# Design review: a minibinder against Nitrososphaera carbonic anhydrase

Target, carbonic anhydrase from Nitrososphaera: MSFKFGTAINCIDGRTQQRVIDYMVQNHDVDGVDMITFPGADGMFSSQERAVEVELARRAVSISVERHNSKVIAVVGHHDCAGNPVDKERHYMHIRRAVEKVQSWGLPTRIIGLYVNDEWQIEQVSQILLT

Starting design, a 63-residue minibinder: SSPEADRLLDEIERIMDRLDARGSEGDKAMIREMLAVVDRYLITRDVEDLKRAIERGKAQLAQ

Modelled complex:
């Protein structure tokens, strides 16, 4: 059996990354996750001033999908995020907007939104299935 | 989302920031309403709902 990849657009915050990987391995039929990180990655997509970072993320995700045949792309926000210091409801909005922008890239891969809560557990915020 | 929808969502966030800075009970209720409208928009893609939410948010700010 070949190695099954997922992709995550995630915060640089070291408290979150392994938890996201474990969740995706357990729940999304992947063996490992291409981890693409930016400070406050969920809010990045809602900031006009961070358009260059969004483009860098697009290029990295495209490689993950095209070269690794990634099965799922996650966009991840989290509690107590220094790079996006907003409450849970705003994190949910940012994650959902980010998933919409990732969908606009036209990649043939399903997309999920994830939130790491104040108990450091993963909540699924949204999902866009393949059409 | 479309460029129009992105601009409307950006305006919704600006309105919610202004309401949050005031913090009255009516302001908090409007923020929750605007968040619910955004959630529905992501399913329905109806930009007219975003426009109506902006009008209601501006009316709340005018109080």
């Amino acid at each position: 059996m070949s190695f099954k990849f997922g992709t995550a657009i995630n915060c640089i915050d070291g408290r979150t990354q392994q938890r996201v990987i474990d969740y995706m391995v357990q729940n999304h039929d992947v063996d490992g996750v291409d981890m693409i990180t930016f400070p406050g990655a969920d809010g990045m997509f809602s900031s006009q001033e961070r358009a260059v970072e969004v483009e860098l993320a697009r290029r990295a995700v495209s490689i993950s999908v095209e070269r690794h045949n990634s099965k799922v792309i996650a966009v991840v926000g989290h509690h107590d995020c220094a790079g996006n210091p907003v409450d849970k409801e705003r994190h949910y909005m940012h994650i959902r907007r980010a998933v919409e922008k990732v969908q606009s890239w036209g990649l043939p891969t399903r997309i999920i939104g994830l939130y790491v809560n104040d108990e450091w557990q993963i909540e699924q915020v949204s999902q866009i299935l393949l059409t | 989302s479309s460029p129009e929808a992105d601009r409307l969502l950006d305006e919704i966030e600006r309105i919610m920031d202004r309401l949050d800075a005031r913090g009255s009970e009516g302001d908090k209720a409007m923020i929750r309403e605007m968040l619910a409208v955004v959630d529905r928009y992501l399913i329905t893609r109806d930009v007219e709902d975003l426009k109506r939410a902006i009008e209601r948010g501006k009316a709340q700010l005018a109080q």

The site lay mainly on a target helix presenting Glu89, Arg90, Met93, His94, Arg96, Arg97, Glu100 and Lys101, with Ser46, Ser47 and Gln48 nearby. The binder met it with its first two helices and a loop. Below, residues numbered 45 or lower are the binder's, and those from 46 upward are the target's.

All structures and effects on binding were computed rather than measured, and may be mistaken. Each design was made from, and compared with, the best one so far, called the parent.

## The polar contacts of the first helix

The first design combined E13L and M16I and was predicted to bind far more weakly. In the parent, Glu13 formed salt bridges with the target's Arg90 and Arg97, hydrogen-bonded to His94 and lay against Met93, while Met16 rested on Arg90 and Met93. No reliable bound arrangement emerged. Leucine cannot make those polar bonds, a plausible cause, though the branched Ile16 may also have fitted badly.

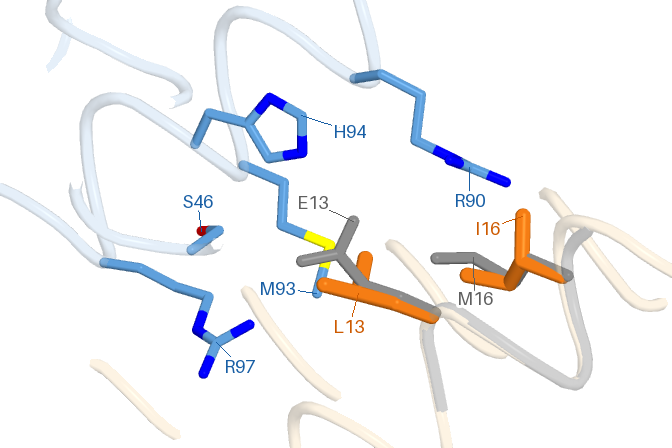
E13L and M16I laid onto the parent's pose near Arg90, Met93, His94 and Arg97, with old side chains gray, new ones orange and target residues blue. The close-ups each come from a single predicted structure, whose polar contacts are dashed; only those that persist from model to model count as bonds in the text.

Pairing E13A with L42V also sent computed binding sharply down, leaving no dependable pose. Alanine removed the carboxylate at 13, and valine shortened the second-helix side chain that had lain against Arg96 and Glu100. Either loss could have been responsible.

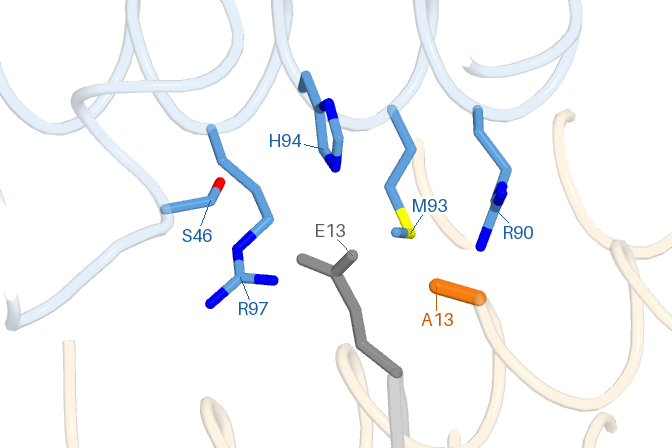
E13A beside the target's Arg90, Met93, His94 and Arg97.

D10P with R45I was expected to hurt badly. Asp10 had bonded to the target's Gln48 and Arg97, and Arg45, in the binder's loop, had paired with Glu100. The design could not be placed with confidence. Both charges were gone, and proline, lacking a backbone NH, may also have distorted the first helix.

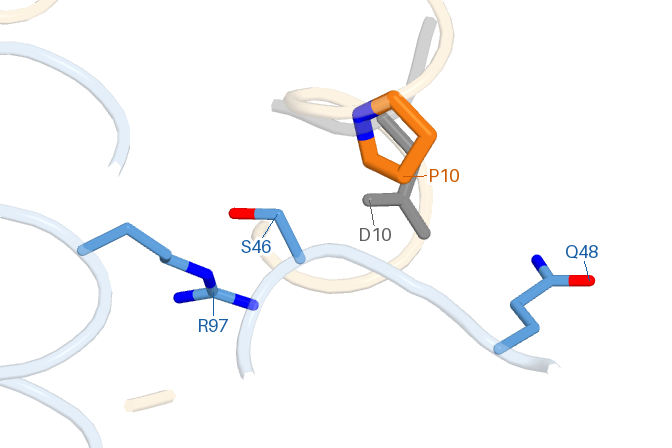
D10P near the target's Ser46, Gln48 and Arg97.

The design carrying E13A and R45F was a much poorer predicted binder. Its position on the target was uncertain. Neither new side chain could replace the salt bridges of Glu13 or Arg45, so charge pairing at separate parts of the site had probably been lost together.

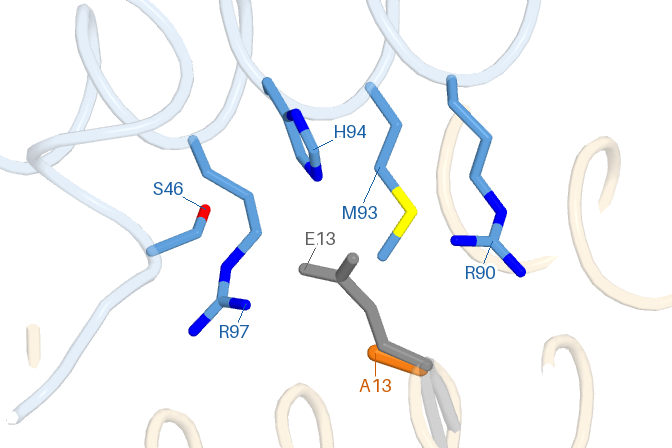
E13A laid onto the parent's pose, with the target's Arg90, Met93, His94 and Arg97.

D17R and R32T together were predicted to impair binding severely, and gave no trustworthy complex. Asp17 had paired with the target's Arg90, whereas Arg32 had no lasting contact. Putting a positive charge opposite Arg90 was the likelier cause, although an effect of Thr32 on the second helix could not be excluded.

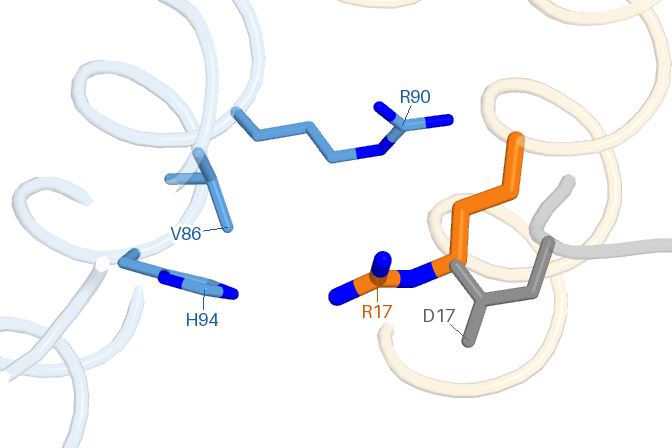
D17R near the target's Val86, Arg90 and His94.

Computed binding fell steeply with E13D and L35F. Aspartate kept the charge at 13 with a shorter reach, while phenylalanine added bulk where Leu35 had met Glu89 and Met93. With no convincing pose to inspect, the two effects could not be separated.

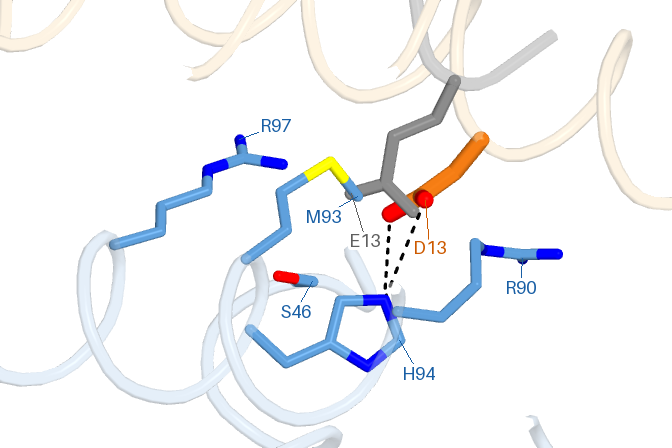
E13D among the target's Ser46, Arg90, Met93, His94 and Arg97.

The replacements D6Q and D17N were predicted to impair binding. Asp6 had only grazed Arg97 and Lys101, and Gln6 now hydrogen-bonded to Arg97. Asn17 still reached Arg90, but through a hydrogen bond instead of a salt bridge. Ser1 gained a bond to Glu100, and Glu13 came off Met93. Neutral amides seemed to suit these basic neighbours less well than acids. The starting design remained the parent.

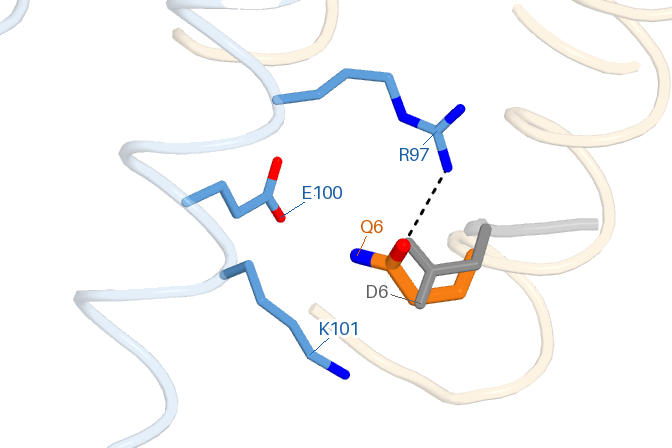
D6Q beside the target's Arg97, Glu100 and Lys101.

## The surface around Met93, Arg96 and Arg97

A design with M16F, L42F and R45K was predicted to bind far more tightly. Phe16 covered Arg90 and Met93 as methionine had, Phe42 added Arg97 to leucine's contacts with Arg96 and Glu100, and Lys45 preserved the salt bridge to Glu100. Asp20 and Leu35 also engaged Arg90, while Glu13 lost its bridge to Arg97. Flat rings can pack well against methionine and arginine side chains, which may explain the gain, though no replacement was isolated. This design became the parent.

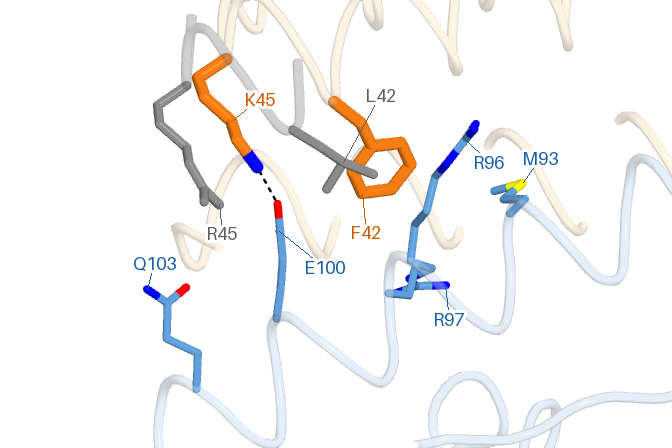
L42F and R45K with the target's Met93, Arg96, Arg97 and Glu100.

L9E, E13L and F42H made a far poorer predicted binder, with no reliable placement. Leu9 had covered Met93 and Arg97, Glu13 had bonded to Arg90 and His94, and Phe42 had spanned Arg96, Arg97 and Glu100. The replacements put polar groups at packing positions and a hydrocarbon at a polar one, probably mismatching both kinds of surface.

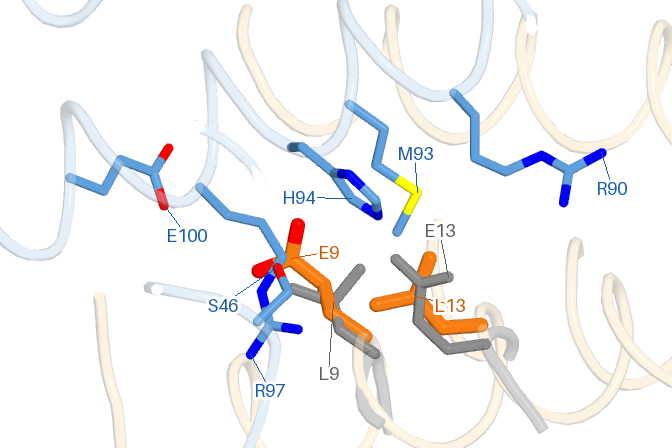
E13L and L9E near the target's Arg90, Met93, His94 and Arg97.

With L9W and F16W, computed binding went down. Trp9 kept leucine's packing and added a hydrogen bond to Glu100, and Trp16 extended its reach to Glu89. Tyr41 also engaged Glu100, and Glu13 regained Arg97. However, Asp6 lost a salt bridge to Arg97, Leu35 left Arg90 and Val38 left Met93. The larger rings may have made their new contacts at their neighbours' expense.

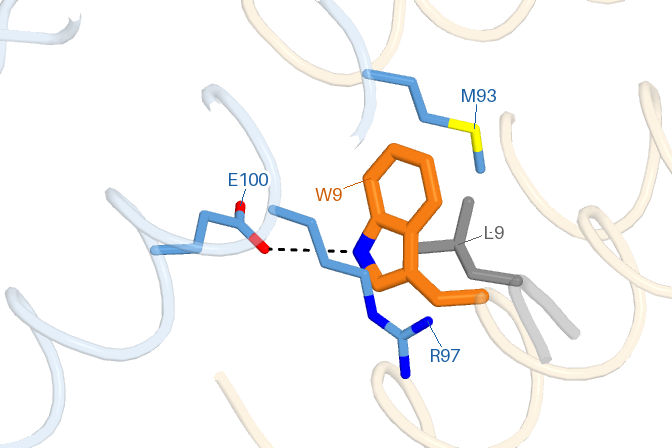
L9W against the target's Met93, Arg97 and Glu100.

L9I plus F42M was expected to hurt binding greatly. Both new side chains packed only on Arg97, so position 9 gave up Met93 and position 42 gave up Arg96 and Glu100. Hydrophobic character alone appeared insufficient without a shape that covered this surface.

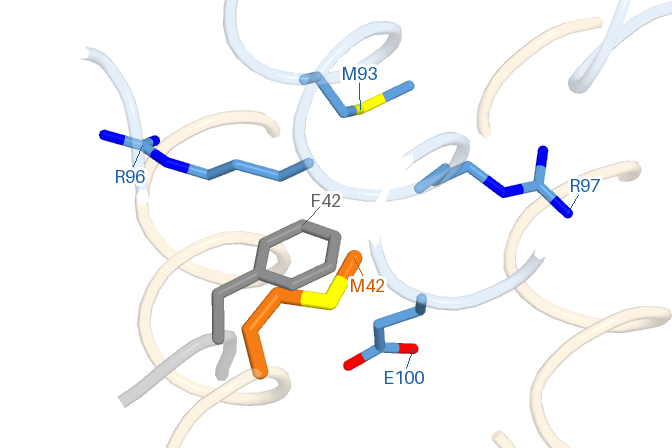
F42M beside the target's Met93, Arg96, Arg97 and Glu100.

Reverting through F16M and F42L gave a design predicted to bind more weakly. Met16 touched the same residues as Phe16, but Leu42 kept only Arg96. Asp20 lost its bridge to Arg90, while Glu13 recovered its bridge to Arg97. Because Lys45 stayed, this supported a contribution from the phenylalanines as a pair, without showing which mattered more.

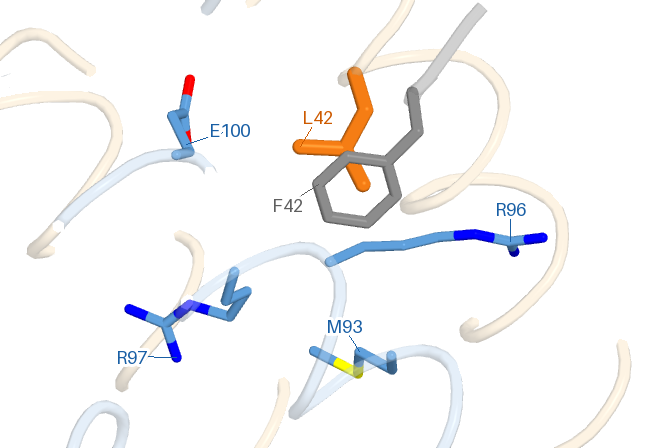
F42L beside the target's Met93, Arg96, Arg97 and Glu100.

## The polar partners Arg90, His94 and Glu100

E13T with K45E was predicted to impair binding heavily. Thr13 merely brushed Ser46, Met93 and Arg97, where glutamate had bonded to Arg90 and His94, and Asp17 lost Arg90 too. Glu45 made no stable contact, presumably because it shared the charge of Lys45's former partner, Glu100.

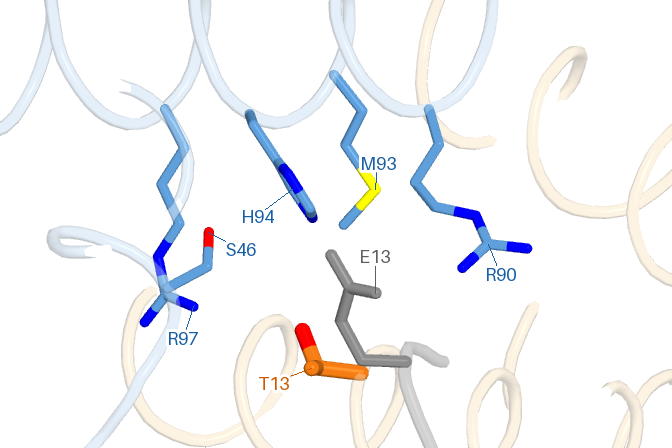
E13T near the target's Ser46, Arg90, Met93, His94 and Arg97.

## The first helix beside Arg97 and Gln48

Computed binding went up with L9F and I12A. Phe9 stayed on Arg97 but lacked leucine's contact with Met93, and Ala12 lost isoleucine's faint touch on that methionine. Ser1 gained contacts with Arg97 and Glu100, and Asp10 settled against Gln48. Meanwhile, salt bridges from Asp10 to Arg97 and from Asp20 to Arg90 disappeared, as did Glu13's packing on Met93. These mixed changes did not clearly explain the gain, though the smaller Ala12 may have made room for the ring. Both replacements were carried forward.

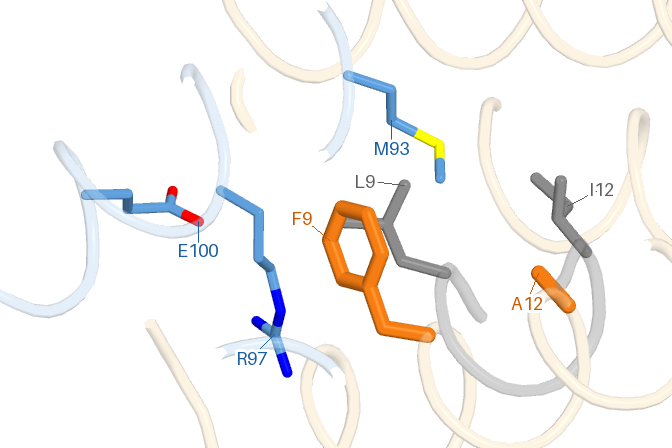
L9F and I12A with the target's Met93, Arg97 and Glu100.

## The second helix and its neighbours

The combination of L35K and Y41F was a much poorer predicted binder. Lys35 formed salt bridges with Asp87 and Glu89 and still lay against Arg90, but no longer covered Met93. Tyr41 had both hydrogen-bonded to and packed against Glu100, whereas Phe41, lacking the hydroxyl, made no lasting contact. Phe42 picked up Glu100, but Ser1 lost it and Glu13 left Ser46. The new charge pairs apparently did not offset these losses.

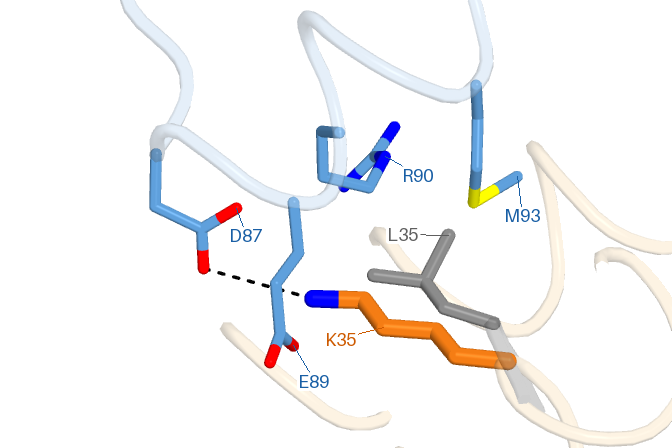
L35K among the target's Asp87, Glu89, Arg90 and Met93.

E13D together with V38I was predicted to improve binding. Asp13 kept the bonds to Arg90 and His94 and packed on His94 rather than Ser46, while Ile38 offered Met93 a slightly larger side chain than valine. Phe9 now reached Ser46, and Asp10 bonded backbone to backbone with Ser46 and to the backbone of Gln48. Ser1 lost its contacts with Arg97 and Glu100.

The shorter acid may have let the first helix settle closer to Ser46 and Gln48. Since E13D had fared badly alongside L35F in the starting design, its value probably depended on its surroundings. This design became the parent.

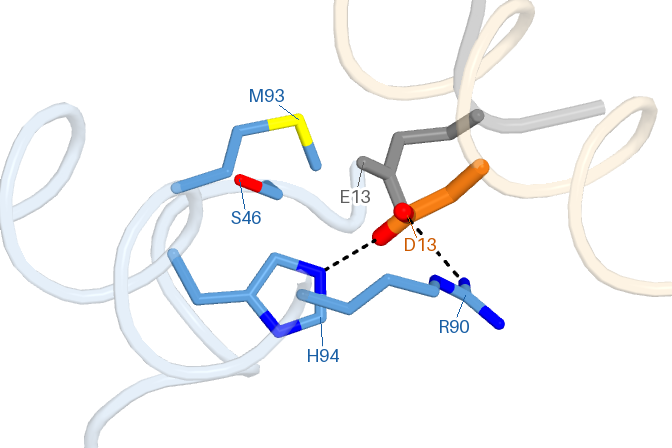
E13D with the target's Ser46, Arg90, Met93 and His94.

## The edge from Ser46 to Glu100

A5L, F9L and Y41H were expected to hurt considerably. Leu5 only skimmed Glu100, as Ala5 had skimmed Arg97. Leu9 kept Arg97 but lost Ser46, and His41 did not maintain tyrosine's hold on Glu100. Asp10 traded its packing on Gln48 and its bonds to the target backbone for side-chain bonds with Gln48 and Arg97, and Asp6 gained a backbone hydrogen bond with Arg97. The smaller side chains at 9 and 41 may have loosened the fit at both ends of this edge.

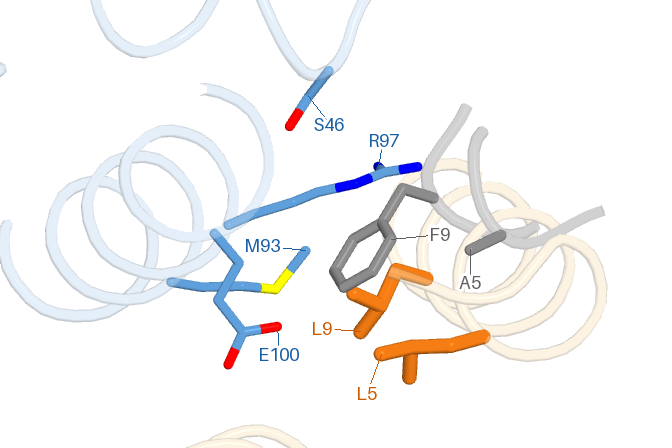
F9L and A5L near the target's Ser46, Met93, Arg97 and Glu100.

The design with A5Y and D10Q was predicted to bind far more weakly. Tyr5 gained a hydrogen bond to Glu100, but Tyr41 lost its contacts there, suggesting competition between the tyrosines. Gln10 still touched and bonded to Gln48, but lacked aspartate's bonds to the backbone of Ser46 and Gln48. Phe9 shifted from Ser46 to Met93, and Phe42 gained Glu100, seemingly without compensating.

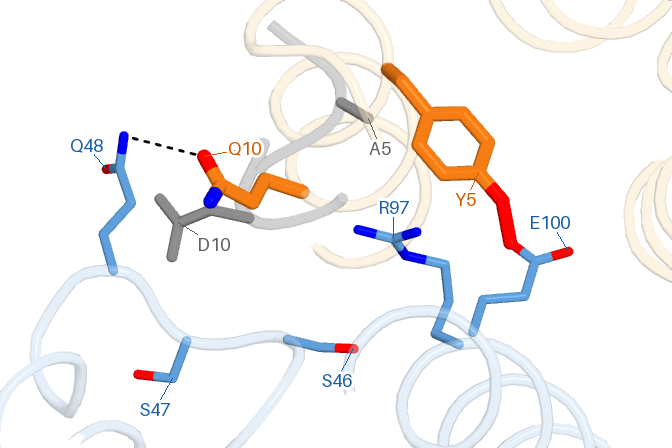
D10Q and A5Y with the target's Ser46, Ser47, Gln48, Arg97 and Glu100.

## What the target favors

The best design carried L9F, I12A, E13D, M16F, V38I, L42F and R45K. It was a far better predicted binder than the start, with a confidently modelled interface.

Final design: SSPEADRLFDEADRIFDRLDARGSEGDKAMIREMLAVIDRYFITKDVEDLKRAIERGKAQLAQ

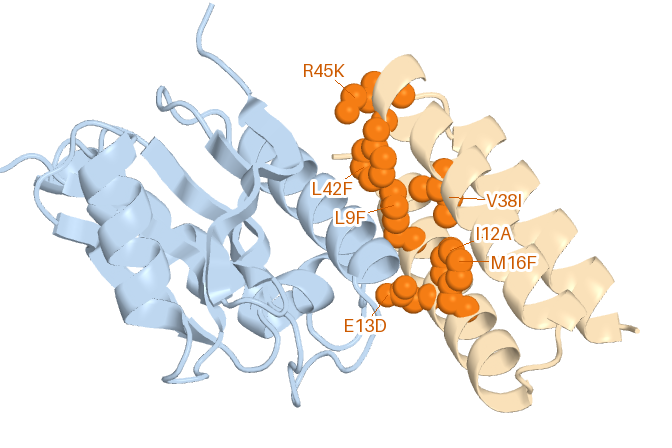
The whole final complex, with the target pale blue, the binder pale orange and side chains that differ from the start as orange spheres.

The predictions favored a hydrophobic centre ringed by matched polar groups, although replacements always came in combinations, so individual preferences remained inferences. The binder's Phe16, Leu35, Ile38 and Phe42 covered the target's Met93, with Phe16 and Leu35 also on Arg90 and Phe42 on Arg96 and Arg97. Phe9 lay between Ser46 and Arg97. Phenylalanine was preferred at 9, 16 and 42, and aliphatic side chains at 35 and 38.

Around that centre, the predictions favored an acid at binder position 13 for Arg90 and His94, and aspartates at 17 for Arg90, at 6 for Arg97 and Lys101, and at 10 for the backbone of Ser46 and Gln48. Asp39 paired with Arg96 but was never varied. The target's Glu100 was best met by Tyr41 and a positive charge at 45.

The predictions argued against removing the acid at 13, reversing the charges at 17 or 45, putting proline into the first helix, or using tryptophans at 9 and 16 together. They also disfavored new polar contacts gained at the cost of Leu35's packing on Met93 or Tyr41's bond to Glu100.